Client: The target is a SecDF P1 head subdomain-containing protein from Celeribacter, possibly just one domain of it, and the starting design is an 82-residue minibinder. How does it sit?

Target: MRSLFPFLFVAVLSGCTPSKPAVSFVAKDTTSLVVYSDQIKSAKLLSPEDQYTNDTHYVISITLDDEAAQEFASFSQDRVGETIDVRVCGATVVSPYLQSAIYGGMFQMTAPDQDEAKRMRSILLGKVECPQH

Starting design: QLSADDLQLFIKQIREDGKIIFIFILRPKGAKRKDGQVTAKSDSYEEALEKLLEKLPPEVQERVREMVENNMFINYFVPLKQ

Consultant: It has no reliable placement on the target. Every structure and binding outcome here is a computed prediction, with no assay behind it. Each mutant changes the binder and is compared with the incumbent, the best design so far.

Client: What happens with arginine 27 to lysine and proline 79 to alanine?

Consultant: Predicted binding is greatly improved, making this the incumbent. The binder now docks, with Ala79, in a loop, resting on target Thr110 and hydrogen bonding to it through its backbone. Lys27 makes no consistent contact. Removing proline frees a backbone NH and relaxes the chain, which may help, though the substitutions are not tested separately.

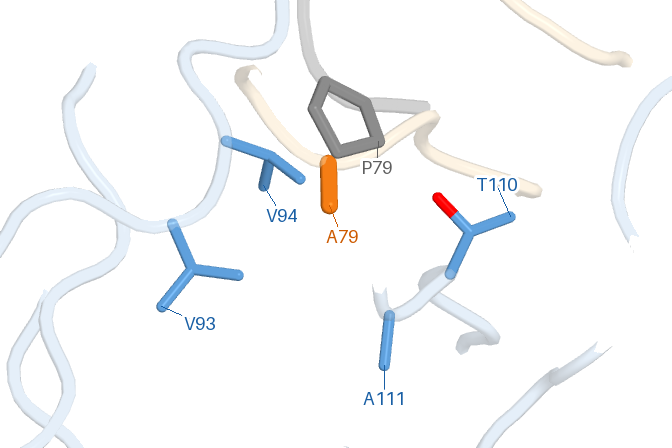
Proline 79 to alanine near target Val93, Val94 and Thr110, with the old side chain gray, the new one orange and target residues blue. Dashes in these pictures mark polar contacts in a single prediction; some don't hold up in repeat predictions, and the text doesn't count them.

Client: And asparagine 71 to leucine with leucine 80 to glutamine?

Consultant: They leave predicted binding sharply reduced and the pose uncertain. In the incumbent, loop residue Asn71 lies against target Tyr103, and Leu80 shares a backbone hydrogen bond with target Val93. Either substitution could be responsible.

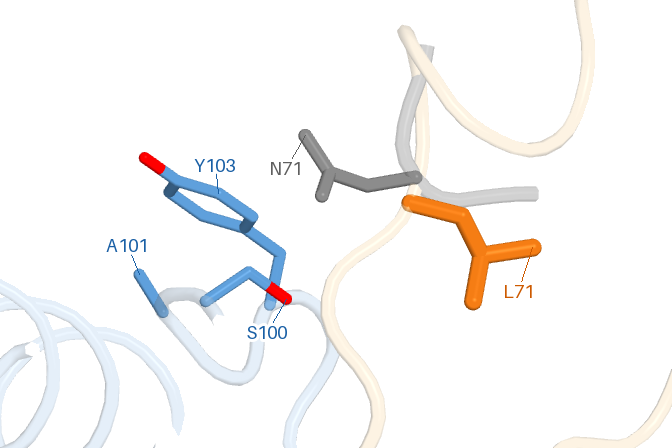
Asparagine 71 to leucine, overlaid on the earlier pose, near target Ser100, Ala101 and Tyr103.

Client: How about phenylalanine 77 to histidine, alanine 79 to proline and glutamine 82 to asparagine?

Consultant: Predicted binding is heavily reduced, with no dependable docking. Phe77, on the binder's fourth strand, fits among target Val94, Pro96, Ile102 and Phe107, while its backbone pairs with target Gln108 and Thr110. Polar histidine probably suits that greasy pocket poorly. The mutant also restores the starting proline and shortens Gln82, which touches target Pro112, so the cause is ambiguous.

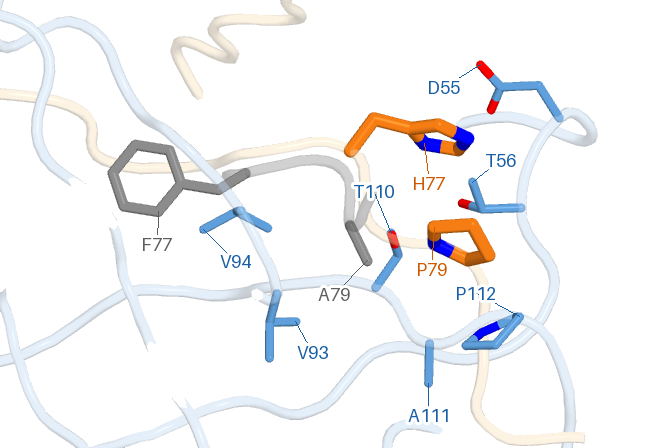
Phenylalanine 77 to histidine and alanine 79 to proline, overlaid on the earlier pose, near target Val94, Thr110 and Pro112.

Client: What does isoleucine 74 to serine do?

Consultant: It gives reduced predicted binding and an unsettled pose. Ile74, on the fourth strand, leans on target Gln108. Serine offers less packing surface and favors strands less, and both could matter.

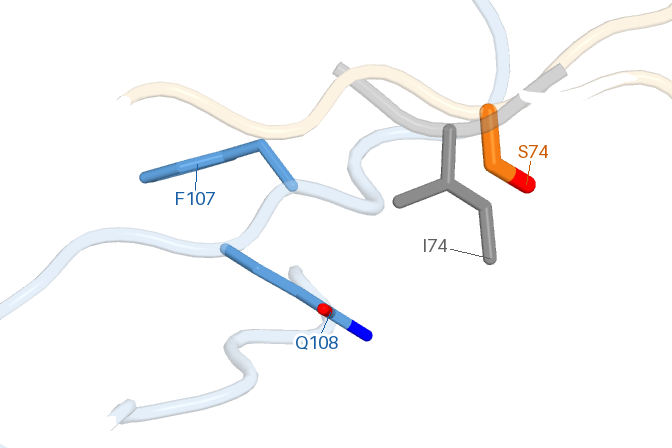
Isoleucine 74 to serine beside target Phe107 and Gln108.

Client: And arginine 15 to isoleucine?

Consultant: Predicted binding is reduced. From the first strand, Arg15 hydrogen bonds to target Thr83 and the backbone of target Ser95. Isoleucine is shorter, has no side-chain donors and keeps no lasting contact, which likely explains the drop.

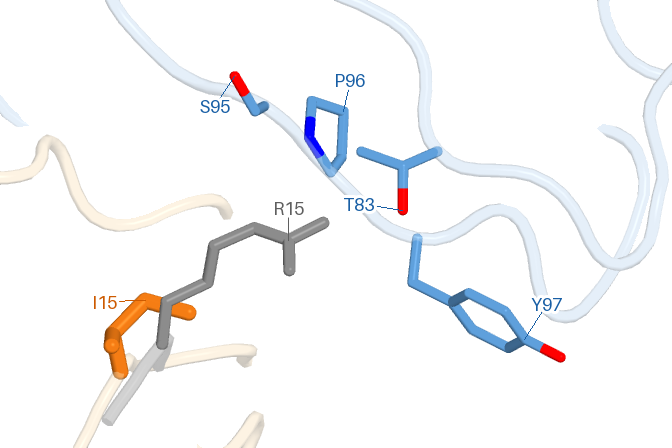
Arginine 15 to isoleucine near target Thr83, Ser95 and Tyr97.

Client: What about phenylalanine 77 to tryptophan?

Consultant: Predicted binding is improved, and this mutant takes over as incumbent. Trp77 keeps the pocket contacts and backbone pairing and also reaches target Val86, so the larger ring seems to fill the space better. Elsewhere, binder Gln13 gains a hydrogen bond to target Gln99.

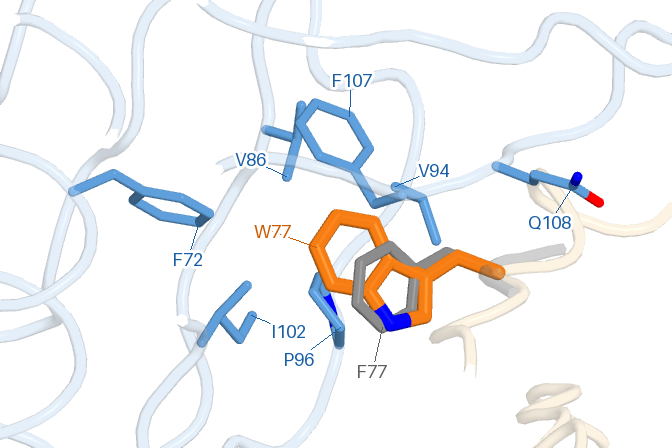
Phenylalanine 77 to tryptophan among target Val86, Val94, Pro96, Ile102 and Phe107.

Client: Suppose we combine glutamine 37 to isoleucine, asparagine 75 to isoleucine and tyrosine 76 to phenylalanine?

Consultant: Then predicted binding is much reduced. Loop position 37 makes no regular contact either way. On the fourth strand, Ile75 keeps the backbone pairing but loses asparagine's hydrogen bond to target Gln99, while Phe76 covers target Val59, Gln108 and Thr110 as tyrosine does. Binder Arg15 also releases target Thr83. The lost polar contacts are plausible causes.

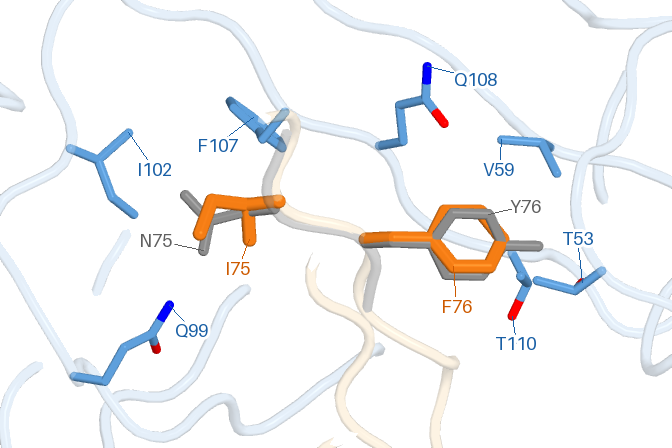
Tyrosine 76 to phenylalanine and asparagine 75 to isoleucine near target Val59, Gln99 and Gln108.

Client: And phenylalanine 73 to methionine, asparagine 75 to lysine and leucine 80 to valine?

Consultant: Again, predicted binding is strongly reduced. Lys75 adds contact with target Phe107 but loses the bond to target Gln99. Loop positions 73 and 80 only graze the target before and after, and binder Asn71 gains a hydrogen bond to the backbone of target Ala101. Both replacements of Asn75 sacrifice the same bond, which suggests it matters, though neither comes alone.

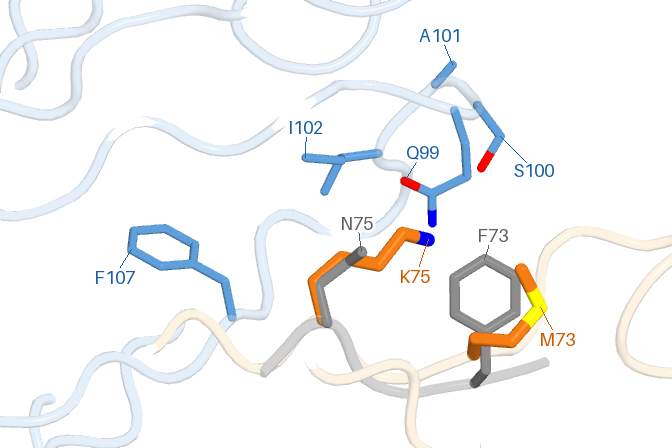
Asparagine 75 to lysine and phenylalanine 73 to methionine near target Gln99, Ser100 and Phe107.

Client: How do isoleucine 20 to phenylalanine, phenylalanine 22 to alanine and tryptophan 77 to histidine fare?

Consultant: Predicted binding is severely reduced, and the placement becomes unreliable. Ile20 and Phe22, on the second strand, both press against target Tyr97. The mutant reshapes that patch while putting a smaller, more polar ring in the pocket, and either could unseat it.

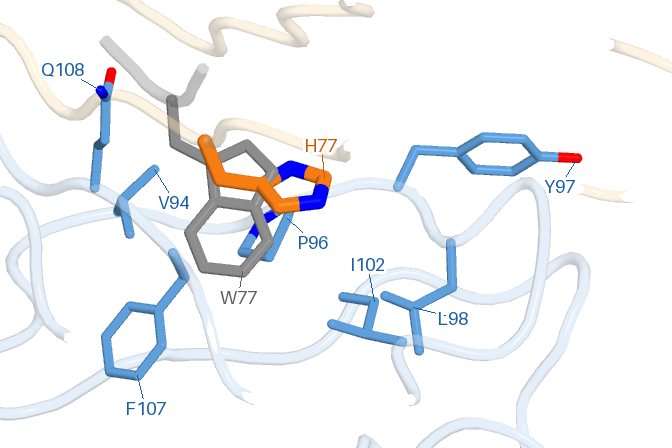
Tryptophan 77 to histidine among target Val94, Pro96, Ile102 and Phe107.

Client: What about isoleucine 74 to threonine, alanine 79 to leucine and glutamine 82 to valine?

Consultant: The result is greatly reduced predicted binding, without a trustworthy pose. Gln82 has no stable contact to lose in this incumbent. Threonine may weaken the packing against target Gln108, or leucine may disturb the backbone bond to target Thr110.

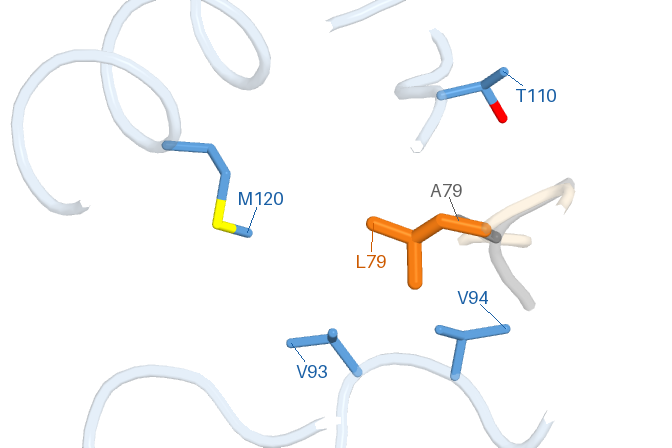
Alanine 79 to leucine near target Val93, Val94 and Thr110.

Client: And glutamine 13 to asparagine, tyrosine 76 to asparagine and valine 78 to proline?

Consultant: Predicted binding is steeply reduced. Asn13, on the first strand, still holds target Tyr97 but no longer reaches target Pro96 or Gln99. Asn76 hydrogen bonds to target Gln108 yet gives up target Val59 and Thr110. Pro78 loses valine's contact with target His57 and only brushes Thr110. Small gains at binder Trp77 and Leu80 apparently cannot offset this thinner interface.

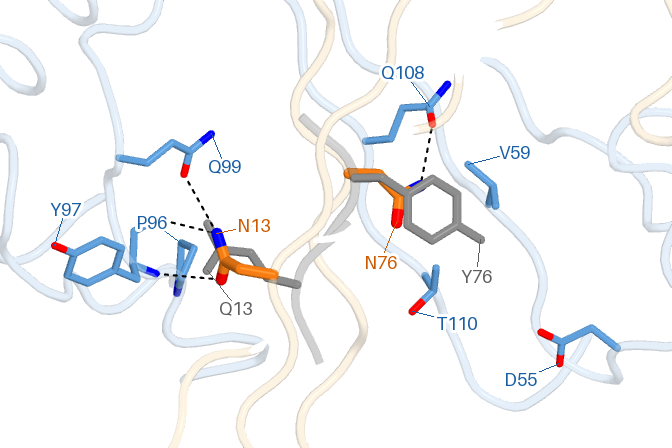
Tyrosine 76 to asparagine and glutamine 13 to asparagine near target Val59, Tyr97, Gln99 and Gln108.

Client: What comes of phenylalanine 10 to methionine, alanine 79 to asparagine and glutamine 82 to tryptophan?

Consultant: Predicted binding is reduced. Met10 keeps phenylalanine's contact with target Tyr52, Asn79 adds hydrogen bonding to target Thr110, and Trp82 settles on target Thr92 and Val93. Although binder Arg15 loses its bond to target Thr83, the contacts are mostly gains and do not explain the outcome.

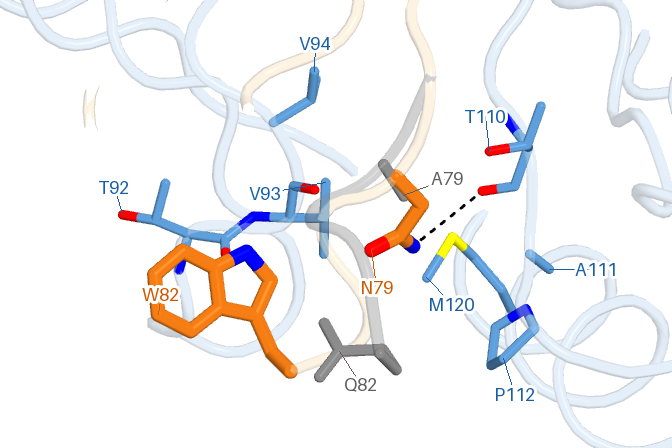
Alanine 79 to asparagine and glutamine 82 to tryptophan near target Thr92, Val93 and Thr110.

Client: And isoleucine 14 to arginine, isoleucine 20 to arginine and tyrosine 76 to arginine?

Consultant: With these, predicted binding is improved, giving a new incumbent. Position 14, previously out of contact, forms a salt bridge with target Asp55. So does Arg76, which retains tyrosine's packing and hydrogen bonds to target Gln108. Arg20 stays on target Tyr97 and bonds to the backbone of target Ser95, while binder Arg15 loses both its hydrogen bonds and Asn75 slips off target Ile102. Arginine's long stem and charged tip probably suit this mixed surface, but no single substitution can take the credit.

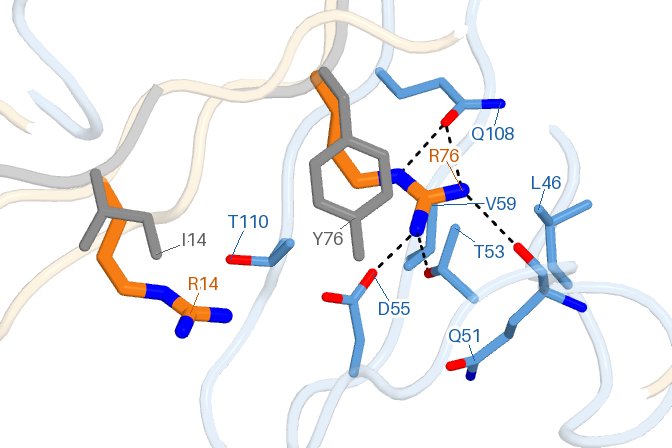
Tyrosine 76 to arginine and isoleucine 14 to arginine near target Asp55, Val59 and Gln108.

Client: How about isoleucine 25 to leucine, lysine 32 to valine and asparagine 71 to aspartate?

Consultant: Predicted binding is essentially unchanged, so the incumbent stays. Leu25, on the second strand, trades packing on target Thr53 for a glancing touch of target Tyr52. Val32, in a loop, loses lysine's salt bridge with target Asp50. Asp71 remains against target Tyr103 but drops the hydrogen bond to target Ser100. These lost contacts seem dispensable.

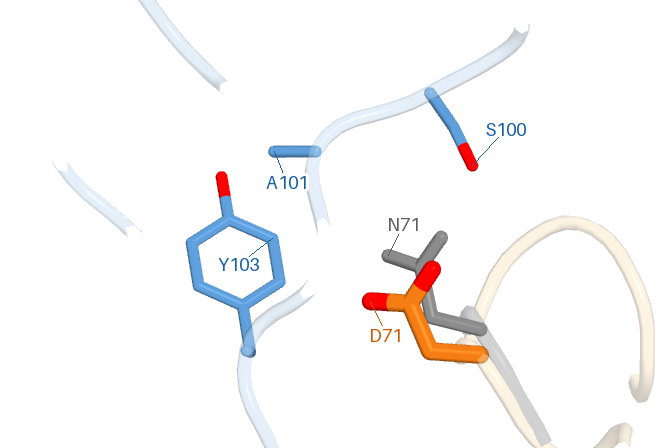
Asparagine 71 to aspartate beside target Ser100 and Tyr103.

Client: What does tryptophan 77 to leucine do?

Consultant: Predicted binding is drastically reduced, and the binder no longer docks convincingly. In the incumbent, Trp77 reaches target Phe72 as well as the rest of the pocket. Leucine is hydrophobic too, so this lone substitution suggests that the pocket needs size and a broad ring.

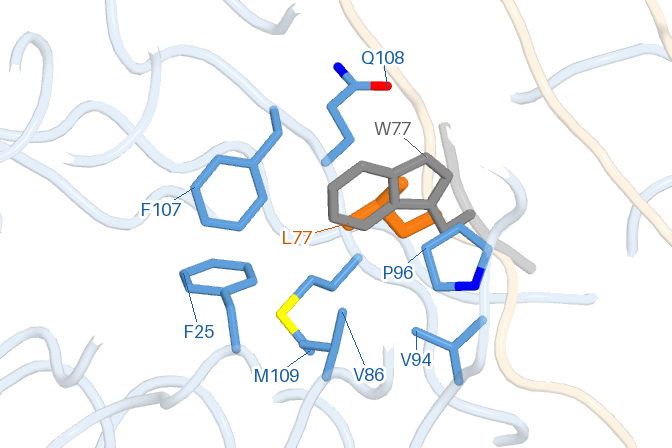
Tryptophan 77 to leucine among target Val86, Val94, Pro96 and Phe107.

Client: And tyrosine 45 to asparagine, tryptophan 77 to serine and valine 78 to lysine?

Consultant: They give far reduced predicted binding and no settled pose. Tyr45, on the binder's helix, lies against target Gln99, and Val78 skims target His57, Val94 and Thr110. Serine would leave the pocket largely empty, making it the likeliest cause among the three.

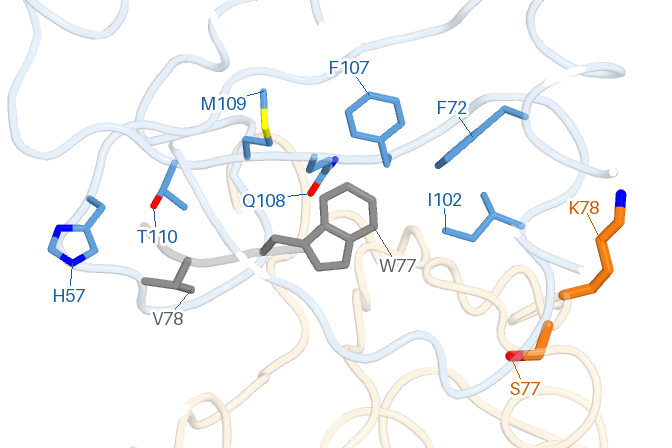
Tryptophan 77 to serine and valine 78 to lysine, overlaid on the earlier pose, near target His57, Phe72 and Phe107.

Client: What about asparagine 71 to proline?

Consultant: Predicted binding is sharply reduced, with the placement in doubt. Asn71 bonds to target Ser100 and rests on target Tyr103. Since the aspartate mutant manages without that bond, proline more likely distorts the loop. Asparagine and aspartate both suit tight turns, which could also account for the earlier leucine result.

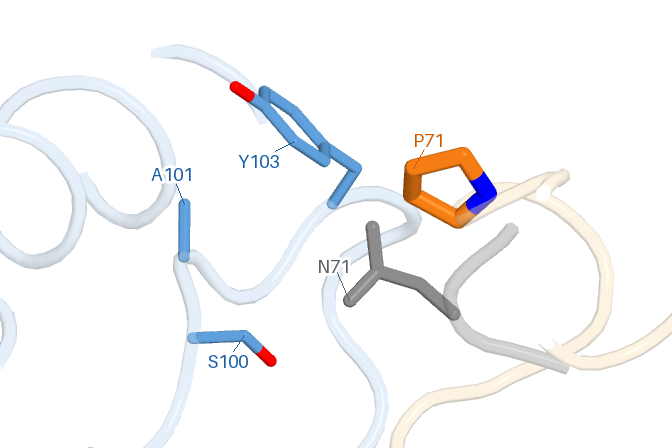
Asparagine 71 to proline near target Ser100, Ala101 and Tyr103.

Client: And arginine 33 to glycine, phenylalanine 73 to tyrosine and leucine 80 to proline?

Consultant: Predicted binding is improved, and this becomes the incumbent. Where Phe73 only grazes target Gln99 and Ser100, tyrosine, with its added hydroxyl, hydrogen bonds to both. Position 33 stays out of contact, though neighboring Lys34 now meets target Tyr52, and Pro80 comes to brush target Val93. The new bonds are an appealing explanation, but altered loop shapes may contribute.

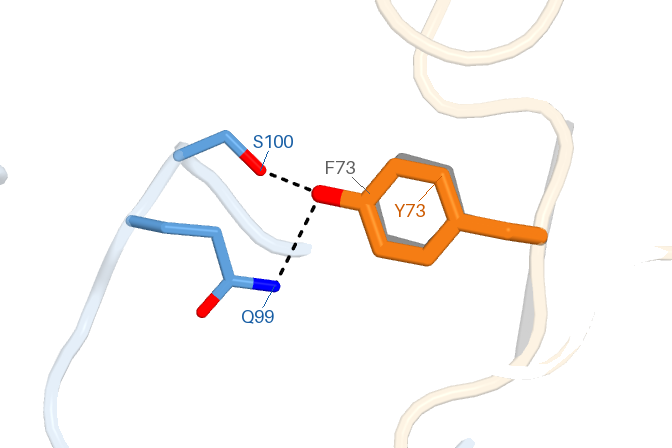
Phenylalanine 73 to tyrosine beside target Gln99 and Ser100.

Client: How do tyrosine 45 to glutamine and arginine 76 to alanine fare?

Consultant: Predicted binding is greatly reduced. Gln45 still lies against target Gln99. In this incumbent, Arg76 covers target Val59 and hydrogen bonds to target Gln108 and the backbone of target Gln51, whereas alanine scarcely reaches Gln108. Binder Lys34 loses target Tyr52 and Tyr73 loses its bond to target Gln99, despite some new packing elsewhere. Shortening position 76 is the likelier cause.

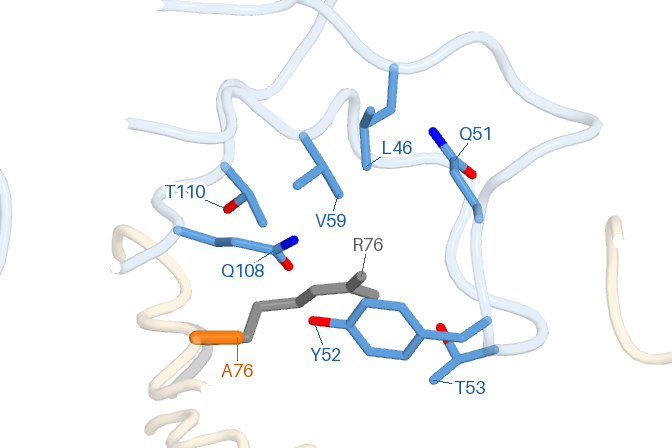
Arginine 76 to alanine near target Gln51, Val59 and Gln108.

Client: Which design is best overall?

Consultant: The incumbent, carrying Arg14, Arg20, Lys27, Gly33, Tyr73, Arg76, Trp77, Ala79 and Pro80. Its predicted binding is greatly improved over the start, and its interface is modelled with confidence.

Final design: QLSADDLQLFIKQRREDGKRIFIFILKPKGAKGKDGQVTAKSDSYEEALEKLLEKLPPEVQERVREMVENNMYINRWVAPKQ

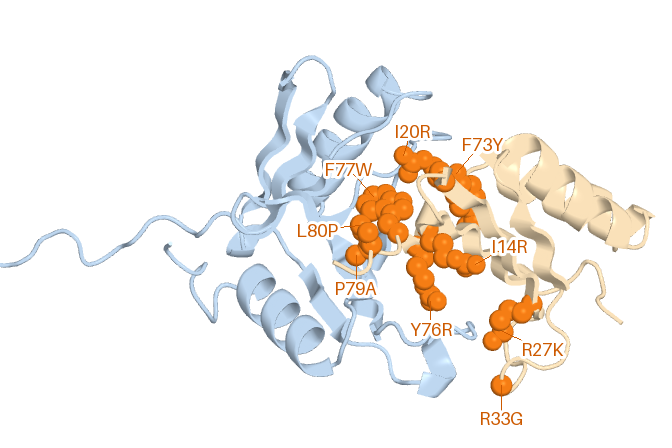
The final complex, with the target pale blue, the binder pale orange and side chains that differ from the start as orange spheres.

Client: So what does this target want from a binder?

Consultant: The predictions favor a strand whose backbone, at binder positions 75 and 77, pairs with target Gln108 and Thr110. Its anchor is a large aromatic at 77, preferably tryptophan, in the pocket of target Phe72, Val86, Val94, Pro96, Ile102 and Phe107. Isoleucine suits 74, against target Gln108. With less certainty, since these changes come in groups, they favor a long hydrogen bonding side chain at 76 and alanine at 79.

Around that core, the favored design offers polar partners to target Gln99 and Ser100 through binder Gln13, Tyr73 and Asn75. Binder Lys12 and Arg14 meet target Asp55 with positive charge, and binder Arg20 and Phe22 pack against target Tyr97.

The predictions argue against smaller or polar residues at 77, serine at 74, isoleucine at 15 and proline at 71, and more tentatively against proline at 78 or 79 and replacing Asn75. Extra contacts at the rim do not by themselves ensure better predicted binding.